# Mutating an antibody against CutA

How can an antibody grip a surface that mixes charged side chains, hydrophobic patches and exposed backbone? The site considered here, on the divalent-cation tolerance protein CutA from Bacillota, presents all of these across helices, strands and loops. Every structure and outcome below is computed, and none has been measured.

Target sequence: MKYCMIEVAFGIKKEANKAVDELLNKRLVASCQILESNSIWNWKQKREQSKEYIVLMKTQFYLQNKIYNVIKNIHSYECFEFAVFELSSCNEDYLNWIESETNK

Starting antibody Fv: VH: QVQLQQSAAELARPGASVKMSCKASGYTFTDYAIHWIKQRPGQGLEWIGYIFPDYDETEYNQKFRDKTTLTADKSSSTAYMQLSSLTSEDSAVYYCARSELLRDPFDYWGQGTLVTVSA VL: QAVVTQESALTTSPGETVTLTCRSSTGAVTDRRFANWVQEKPDHLFTGLIGGTSNRFPGVPARFSGSLIGDKAALTITGAQTEDEAIYFCALLYRKRLVFGGGTKLTVL

Here is the predicted structure of the unmutated complex.
Amino acid sequence: MKYCMIEVAFGIKKEANKAVDELLNKRLVASCQILESNSIWNWKQKREQSKEYIVLMKTQFYLQNKIYNVIKNIHSYECFEFAVFELSSCNEDYLNWIESETNK
Amino acid sequence: QVQLQQSAAELARPGASVKMSCKASGYTFTDYAIHWIKQRPGQGLEWIGYIFPDYDETEYNQKFRDKTTLTADKSSSTAYMQLSSLTSEDSAVYYCARSELLRDPFDYWGQGTLVTVSA
Amino acid sequence: QAVVTQESALTTSPGETVTLTCRSSTGAVTDRRFANWVQEKPDHLFTGLIGGTSNRFPGVPARFSGSLIGDKAALTITGAQTEDEAIYFCALLYRKRLVFGGGTKLTVL
């Protein structure tokens, strides 16, 4: 059984909150953390900056496609950040909790 | 009935400021953003920006960032736009419009507020 | 800086099907631009028609439909009526910011 953290950046807080609520209600994620960020990047030779909301999700690896589809139906960016980080190690009691809080 | 009722027309001098209002009724004010849109005579629409009242979260068109200030009063279900340092370029009708999320904006519109800037 | 382009004017007749288009200077208009369509009738009366490319707002007549055609967003009026004579604006979403097109004046003769 593989486990992961998934990272998604949202532009507005309402979308991040809606995504977290839906994912938890559907038992697709065990937990979420929402972080405020000052995101910085280059676009067409210009430095861009924006406040964003980073959602960190803990879940089972096989659920990532279902999670992506939920987020896609809420997210308003054309291209949005959806990064899956497989957990190379984690304490077993936390992994057991992730499995118990997510459906198959 | 969803309704956005905008304040009366404004007549102002160059260099002054005006503050207009958009009073919402018929829905939960904090569930929706209020957008502001400019229309000059014989010209199209320009998106100015939005406010989500629940978190006072704003975004501006860069053209208007130094011109406009968007605020909201949750207790009166009213959004406000202040225009500063007025010039003749600011003479226009200004609309508010709502959206729940950014991907389906502008389902309901206010009637507009005319601003006339004259020397 | 994105520029959104629409036909300046189109003429149709009652009962005809007419299609208005909406183009982005940044490339093809995908469903992730969430094209929005707004109708302006005389007396500065604005009514939302379509959001999210194809989602008709409640109360909008079924003759109005939104789609993607080639690299553009499109508003199609199937069986145009004389009351459809209006100016139609599209708006495209770029991250957190919206950009309106110049508007299309539709004449129904």

Numbering runs sequentially along each chain, without a standard antibody scheme. Antibody residues are marked heavy or light, and all others belong to the target. Each variant is compared with the parent sequence, the best design so far.

## Heavy Glu57→Leu and heavy Leu101→Trp

Problem: What happens with leucine in CDR-H2 and tryptophan in CDR-H3?

Solution: Predicted affinity falls. Heavy Trp101 extends its predecessor's packing on target Lys14 to Glu15 and Lys18. Heavy Leu57 packs on Ile12 and Lys51, but cannot make glutamate's hydrogen bonds to Tyr53 and the Lys13 backbone. That polar loss may outweigh the added packing.

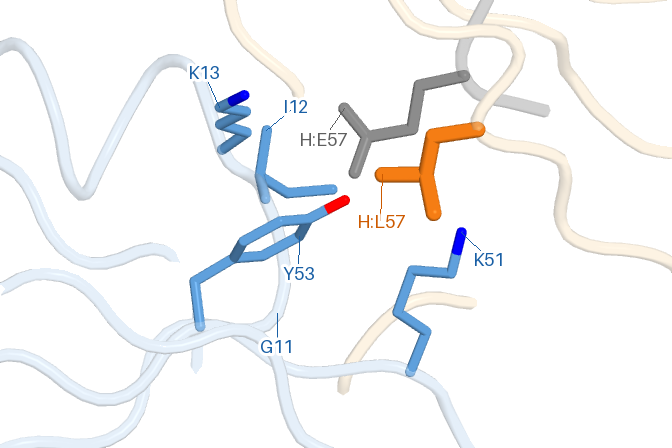
Heavy Glu57→Leu near target Ile12, Lys13, Lys51 and Tyr53, with the old side chain gray, the new one orange and target residues blue. Each close-up shows one of several predicted models, with close polar atoms joined by dashes; the description keeps to bonds found in a majority of the models.

## Heavy Asp31→Tyr and heavy Phe52→Met

Problem: How does adding a ring to CDR-H1 while removing one from CDR-H2 fare?

Solution: The variant underperforms in silico. Heavy Asp31 only grazes target Lys14, whereas tyrosine hydrogen-bonds to it through its own backbone. Heavy Met52 keeps phenylalanine's packing on Lys14 but loses Ile12, perhaps because a flexible chain covers less than a flat ring.

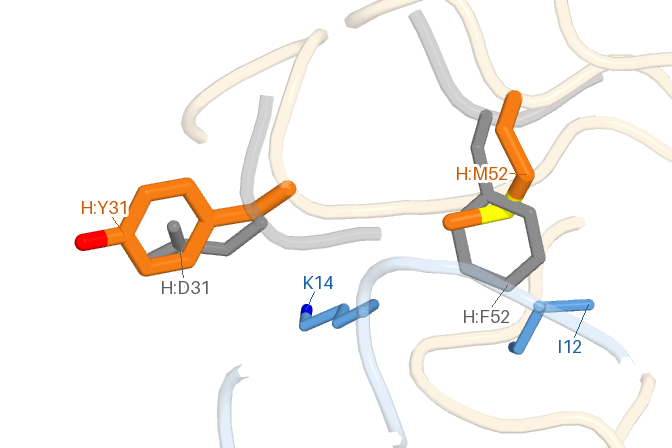
Heavy Phe52→Met and heavy Asp31→Tyr beside target Ile12 and Lys14.

## Heavy Arg103→Phe and light Arg95→Val

Problem: Can hydrophobic residues replace arginines in CDR-H3 and CDR-L3?

Solution: Predicted affinity falls sharply, and the complex cannot be modelled reliably. In the parent, heavy Arg103 hydrogen-bonds to the backbone of target Lys72, Asn73 and His75. Light Arg95 forms a salt bridge with Glu52, hydrogen-bonds to Tyr77 and packs on Trp41 and Tyr77. Neither new side chain can supply those polar bonds.

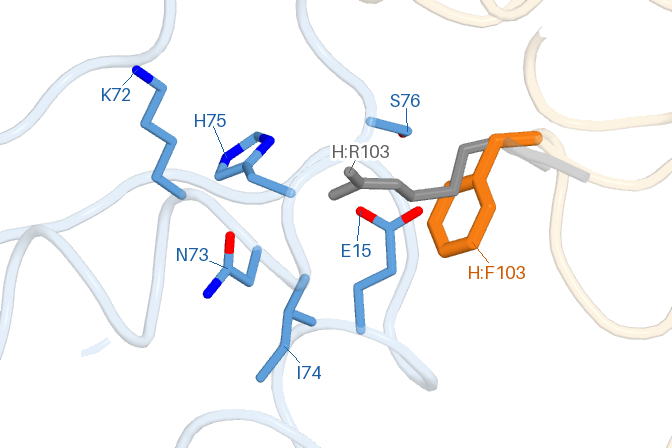
Heavy Arg103→Phe beside target Lys72 through Ser76.

## Heavy Asp31→Gly and heavy Glu57→Thr

Problem: What follows from trading these acids for smaller, neutral residues?

Solution: This is a poorer predicted binder. Heavy Gly31 gains a backbone hydrogen bond to target Lys14. Heavy Thr57 merely brushes Tyr53, losing glutamate's hydrogen bonds and Ile12 packing. Threonine is polar but probably too short.

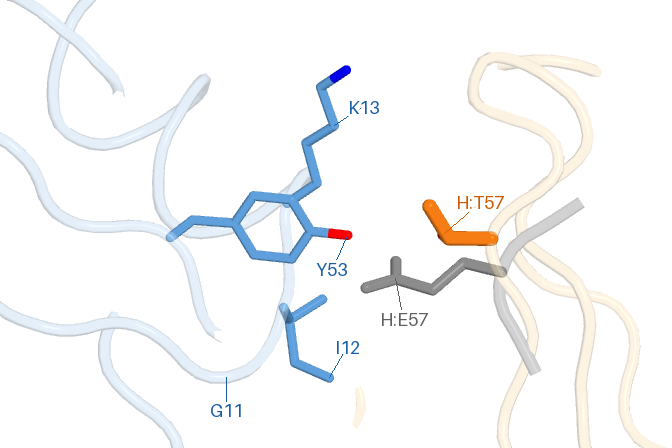
Heavy Glu57→Thr near target Ile12, Lys13 and Tyr53.

## Heavy Tyr50→Asn and heavy Leu101→Val

Problem: What does shrinking these CDR-H2 and CDR-H3 side chains do?

Solution: Predicted affinity is essentially unchanged. Heavy Tyr50's faint contact with target Ile12 disappears, as does heavy Leu101's packing on Lys14. Both seem dispensable, and the parent stays.

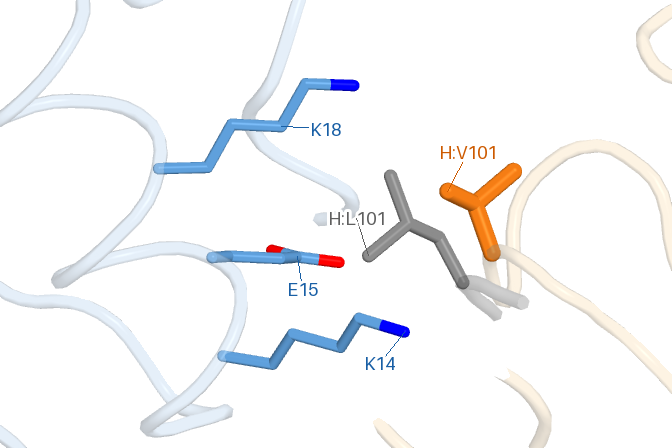
Heavy Leu101→Val near target Lys14, Glu15 and Lys18.

## Heavy Tyr50→Phe and light Phe34→Leu

Problem: What if CDR-H2 loses a hydroxyl and CDR-L1 a ring?

Solution: The variant matches the parent in silico and is not carried forward. Heavy Phe50 packs on target Ile12, while light Leu34 gives up the packing on Ser76. Elsewhere, heavy Asp54 gains a salt bridge with Lys14 and heavy Glu57 loses its Tyr53 hydrogen bond. Gains and losses may cancel.

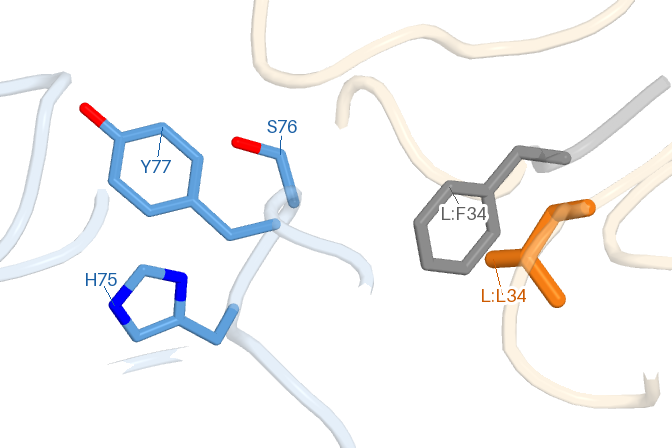
Light Phe34→Leu beside target His75, Ser76 and Tyr77.

## Heavy Phe52→Gly and heavy Leu101→Thr

Problem: How does the antibody respond to glycine and threonine in place of these hydrophobic residues?

Solution: It becomes a far poorer predicted binder, with no trustworthy placement on the target. Both original residues pack on target Lys14, and heavy Phe52 also covers Ile12. Since valine, similar in size to threonine, is tolerated at heavy 101, the missing ring is the likelier cause.

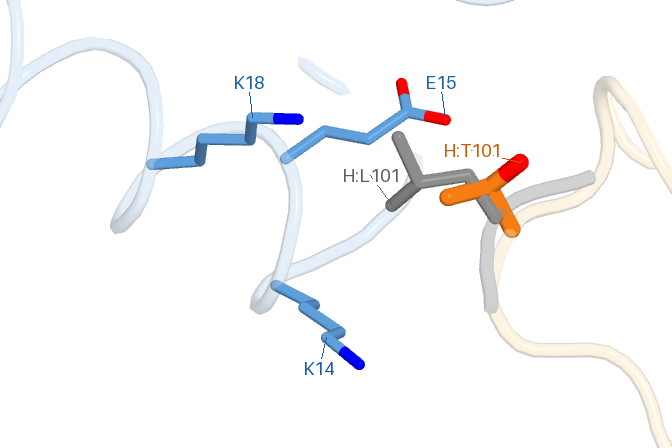
Heavy Leu101→Thr near target Lys14, Glu15 and Lys18.

## Heavy Glu100→Pro and light Arg95→Tyr

Problem: What do proline in CDR-H3 and tyrosine in CDR-L3 bring?

Solution: Predicted affinity falls. Light Tyr95 still packs on target Trp41 and Tyr77, hydrogen-bonds to Tyr77 and adds packing on Ser50, but the Glu52 salt bridge is gone. Heavy Pro100 loses a marginal contact with Lys14. The missing positive charge may be responsible, though proline could also distort its loop.

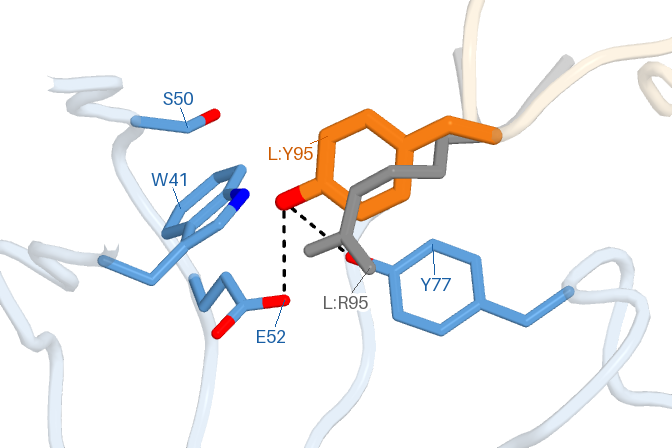
Light Arg95→Tyr among target Trp41, Ser50, Glu52 and Tyr77.

## Heavy Asp31→Lys and heavy Glu57→Val

Problem: What happens when one acid becomes basic and another hydrophobic?

Solution: The variant underperforms badly in silico, and its binding geometry is uncertain. Heavy Val57 cannot reproduce glutamate's hydrogen bonds to target Tyr53 and the Lys13 backbone. Heavy Lys31 puts positive charge where aspartate lies near Lys14, so repulsion may add to the cost.

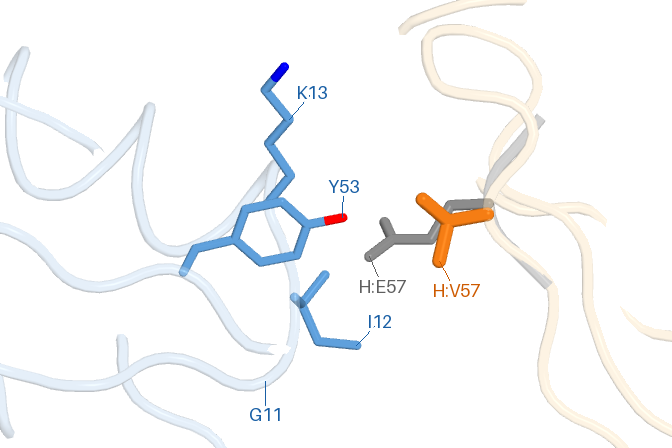
Heavy Glu57→Val near target Ile12, Lys13 and Tyr53.

## Heavy Tyr50→Trp and heavy Leu101→Trp

Problem: How do tryptophans fare at these CDR-H2 and CDR-H3 positions?

Solution: Predicted affinity rises, and this variant becomes the parent sequence. Heavy Trp50 packs on target Ile12, which tyrosine only skims. Heavy Trp101 reaches beyond Lys14 to Glu15 and Lys18, whose carbon stems can support a broad ring. Heavy Glu100 also gains a backbone hydrogen bond to Lys14, while heavy Glu57 loses its bond to Tyr53.

Wider packing plausibly explains the gain, though neither tryptophan is tested alone. The earlier decline with heavy Trp101 now points toward its partner, heavy Glu57→Leu.

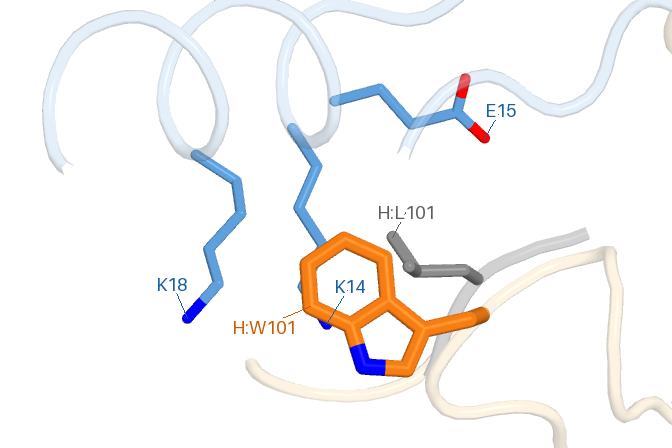
Heavy Leu101→Trp beside target Lys14, Glu15 and Lys18.

## Heavy Phe52→Asp and heavy Arg103→Tyr

Problem: What comes of an acid in CDR-H2 and a phenol ring in CDR-H3?

Solution: Predicted affinity drops steeply. Heavy Asp52 swaps packing on target Ile12 and Lys14 for a salt bridge with Lys14, and heavy Trp50 also loses Ile12. Heavy Tyr103 hydrogen-bonds to Glu15 and packs on Ser76, but abandons the backbone from Lys72 to His75. A hydroxyl apparently cannot replace arginine's spread of hydrogen-bond donors.

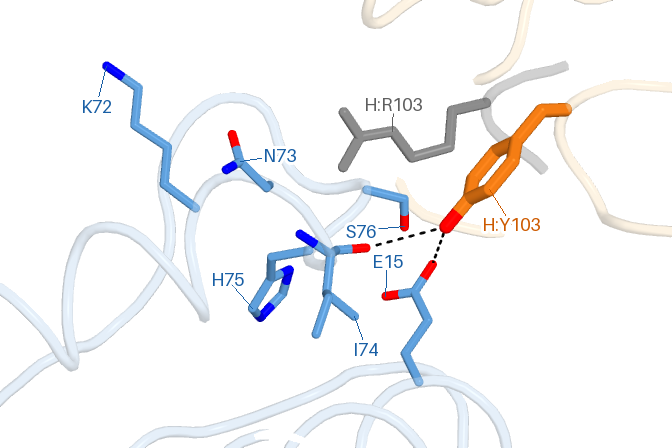
Heavy Arg103→Tyr near target Glu15 and Lys72 through Ser76.

## Light Arg95→Ile and light Lys96→Asp

Problem: What if CDR-L3 gives up these neighboring positive charges?

Solution: The result is a much poorer predicted binder with no dependable modelled complex. Light Ile95 cannot pair with target Glu52. Light Lys96 hydrogen-bonds to Ser50 and the backbone of Gly11 and Lys51, a donor role that aspartate is ill suited to fill. Either mutation could dominate.

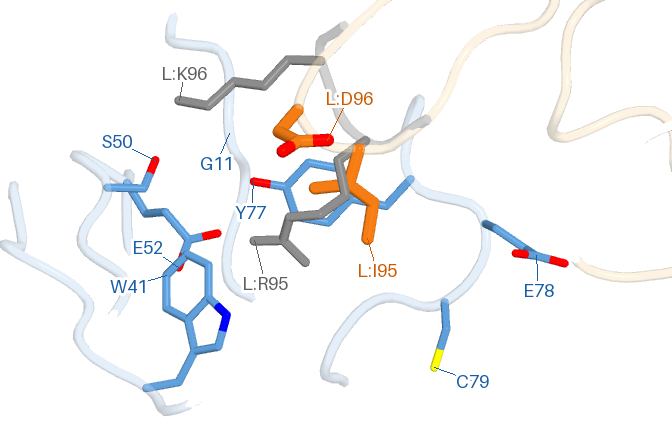
Light Arg95→Ile and light Lys96→Asp, laid onto the parent's pose, near target Gly11, Ser50, Glu52 and Tyr77.

## Heavy Phe52→Asp and light Arg33→Met

Problem: How does this CDR-H2 aspartate fare alongside methionine in CDR-L1?

Solution: The variant underperforms in silico. Heavy Asp52 again trades packing for a salt bridge with target Lys14. Neutral light Met33 loses arginine's packing and salt bridge with Glu78. The decline is smaller than with heavy Tyr103 as the partner, suggesting that heavy Arg103 is the harder arginine to replace.

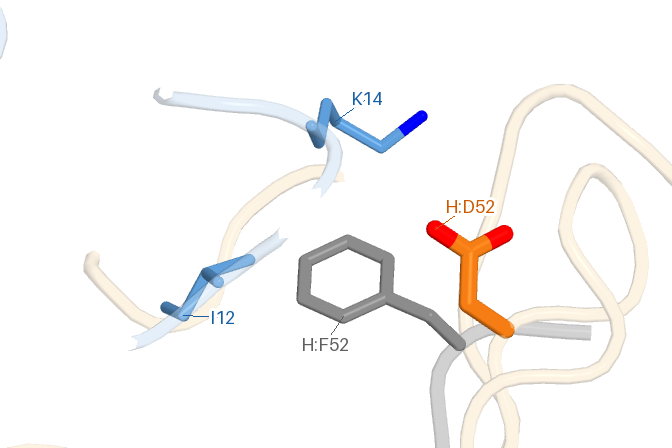
Heavy Phe52→Asp beside target Ile12 and Lys14.

## Heavy Leu102→Pro and light Arg95→Pro

Problem: What do prolines at these CDR-H3 and CDR-L3 positions do?

Solution: Predicted affinity falls a long way. Heavy Pro102 packs on target Ser76 instead of Ile12. Light Pro95 still packs on Tyr77 but loses both the hydrogen bond to it and the Glu52 salt bridge. Proline's constrained backbone may also reshape the loops.

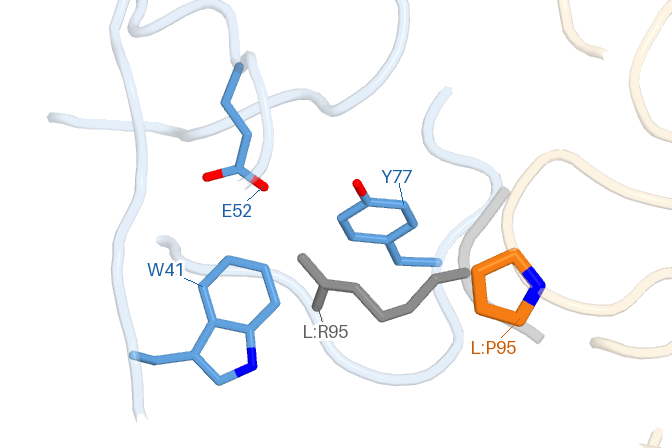
Light Arg95→Pro near target Trp41, Glu52 and Tyr77.

## Heavy Asp31→Ala and heavy Arg103→Trp

Problem: What is the effect of trimming CDR-H1 and adding bulk to CDR-H3?

Solution: This variant is a poorer predicted binder. Heavy Ala31 keeps the parent's backbone hydrogen bond to target Lys14. Heavy Trp103 packs on Glu15 and Ile74 but loses the backbone bonds from Lys72 to His75, which seems the likelier cost.

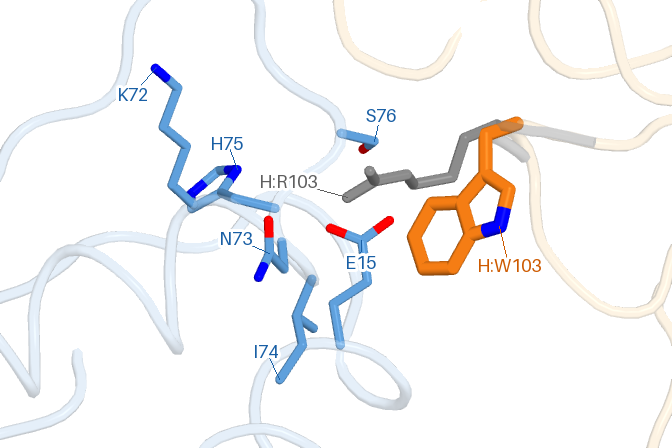
Heavy Arg103→Trp near target Glu15 and Lys72 through Ser76.

## Heavy Tyr55→Ala and light Arg33→Lys

Problem: What happens when CDR-H2 sheds a ring and CDR-L1 exchanges one base for another?

Solution: The variant outperforms the parent sequence in silico and replaces it. Light Lys33 preserves the packing and salt bridge with target Glu78. Heavy Ala55 scarcely reaches Lys13, on which tyrosine packs, and heavy Glu57 shifts its packing from Ile12 to Tyr53. These contacts do not clearly explain the gain, and neither mutation can be credited alone.

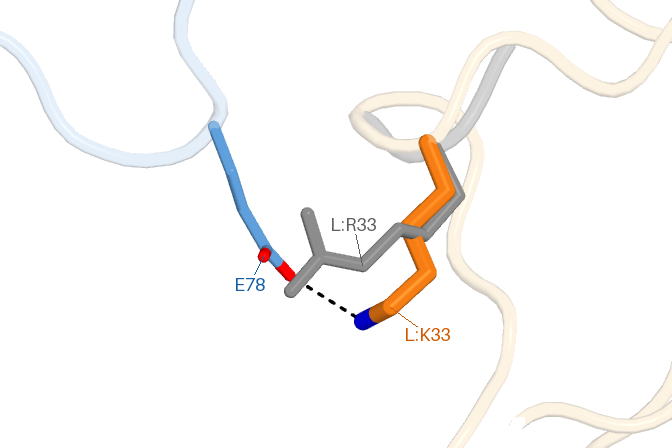
Light Arg33→Lys beside target Glu78.

## The resulting design

The best design carries heavy Tyr50→Trp, heavy Tyr55→Ala, heavy Leu101→Trp and light Arg33→Lys. It is a better predicted binder than the starting antibody, with a moderately confident modelled interface.

Final sequence: VH: QVQLQQSAAELARPGASVKMSCKASGYTFTDYAIHWIKQRPGQGLEWIGWIFPDADETEYNQKFRDKTTLTADKSSSTAYMQLSSLTSEDSAVYYCARSEWLRDPFDYWGQGTLVTVSA VL: QAVVTQESALTTSPGETVTLTCRSSTGAVTDRKFANWVQEKPDHLFTGLIGGTSNRFPGVPARFSGSLIGDKAALTITGAQTEDEAIYFCALLYRKRLVFGGGTKLTVL

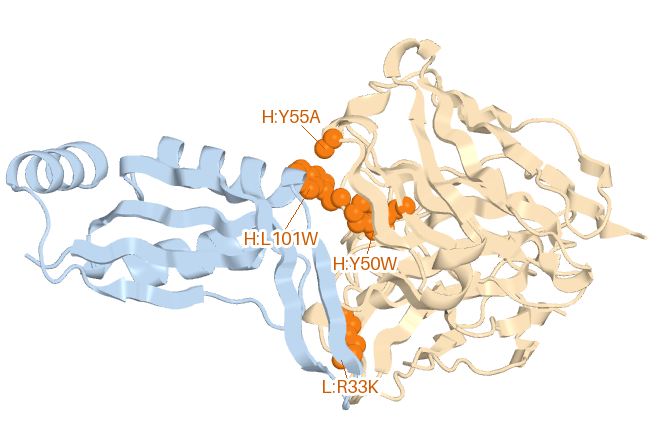
The final complex, with the target pale blue, the antibody pale orange and side chains that differ from the start as orange spheres.

## What CutA asks of a binder

Because every variant pairs mutations, preferences at single positions are inferences. The predictions favor long, positively charged hydrogen-bond donors: heavy Arg103 at the target backbone from Lys72 to His75, light Arg95 at Glu52 and Tyr77, and light Lys96 at Gly11, Ser50 and Lys51. Target Glu78 appears to suit lysine or arginine at light 33. Light Arg32, never mutated, also bonds to the backbone of Lys72, His75 and Tyr77.

Around target Ile12, the predictions favor hydrophobic cover from heavy Trp50, heavy Phe52 and heavy Leu102, with heavy Trp101 across Lys14, Glu15 and Lys18. Heavy Glu57 supplies a long acceptor for the Lys13 backbone, while heavy 55 can be small.

The predictions argue against removing these charges, giving up the ring at heavy 52, or placing prolines at the tested CDR-H3 and CDR-L3 positions. Every variant that changes heavy Asp31 also underperforms in silico, though its partner mutations may be the reason.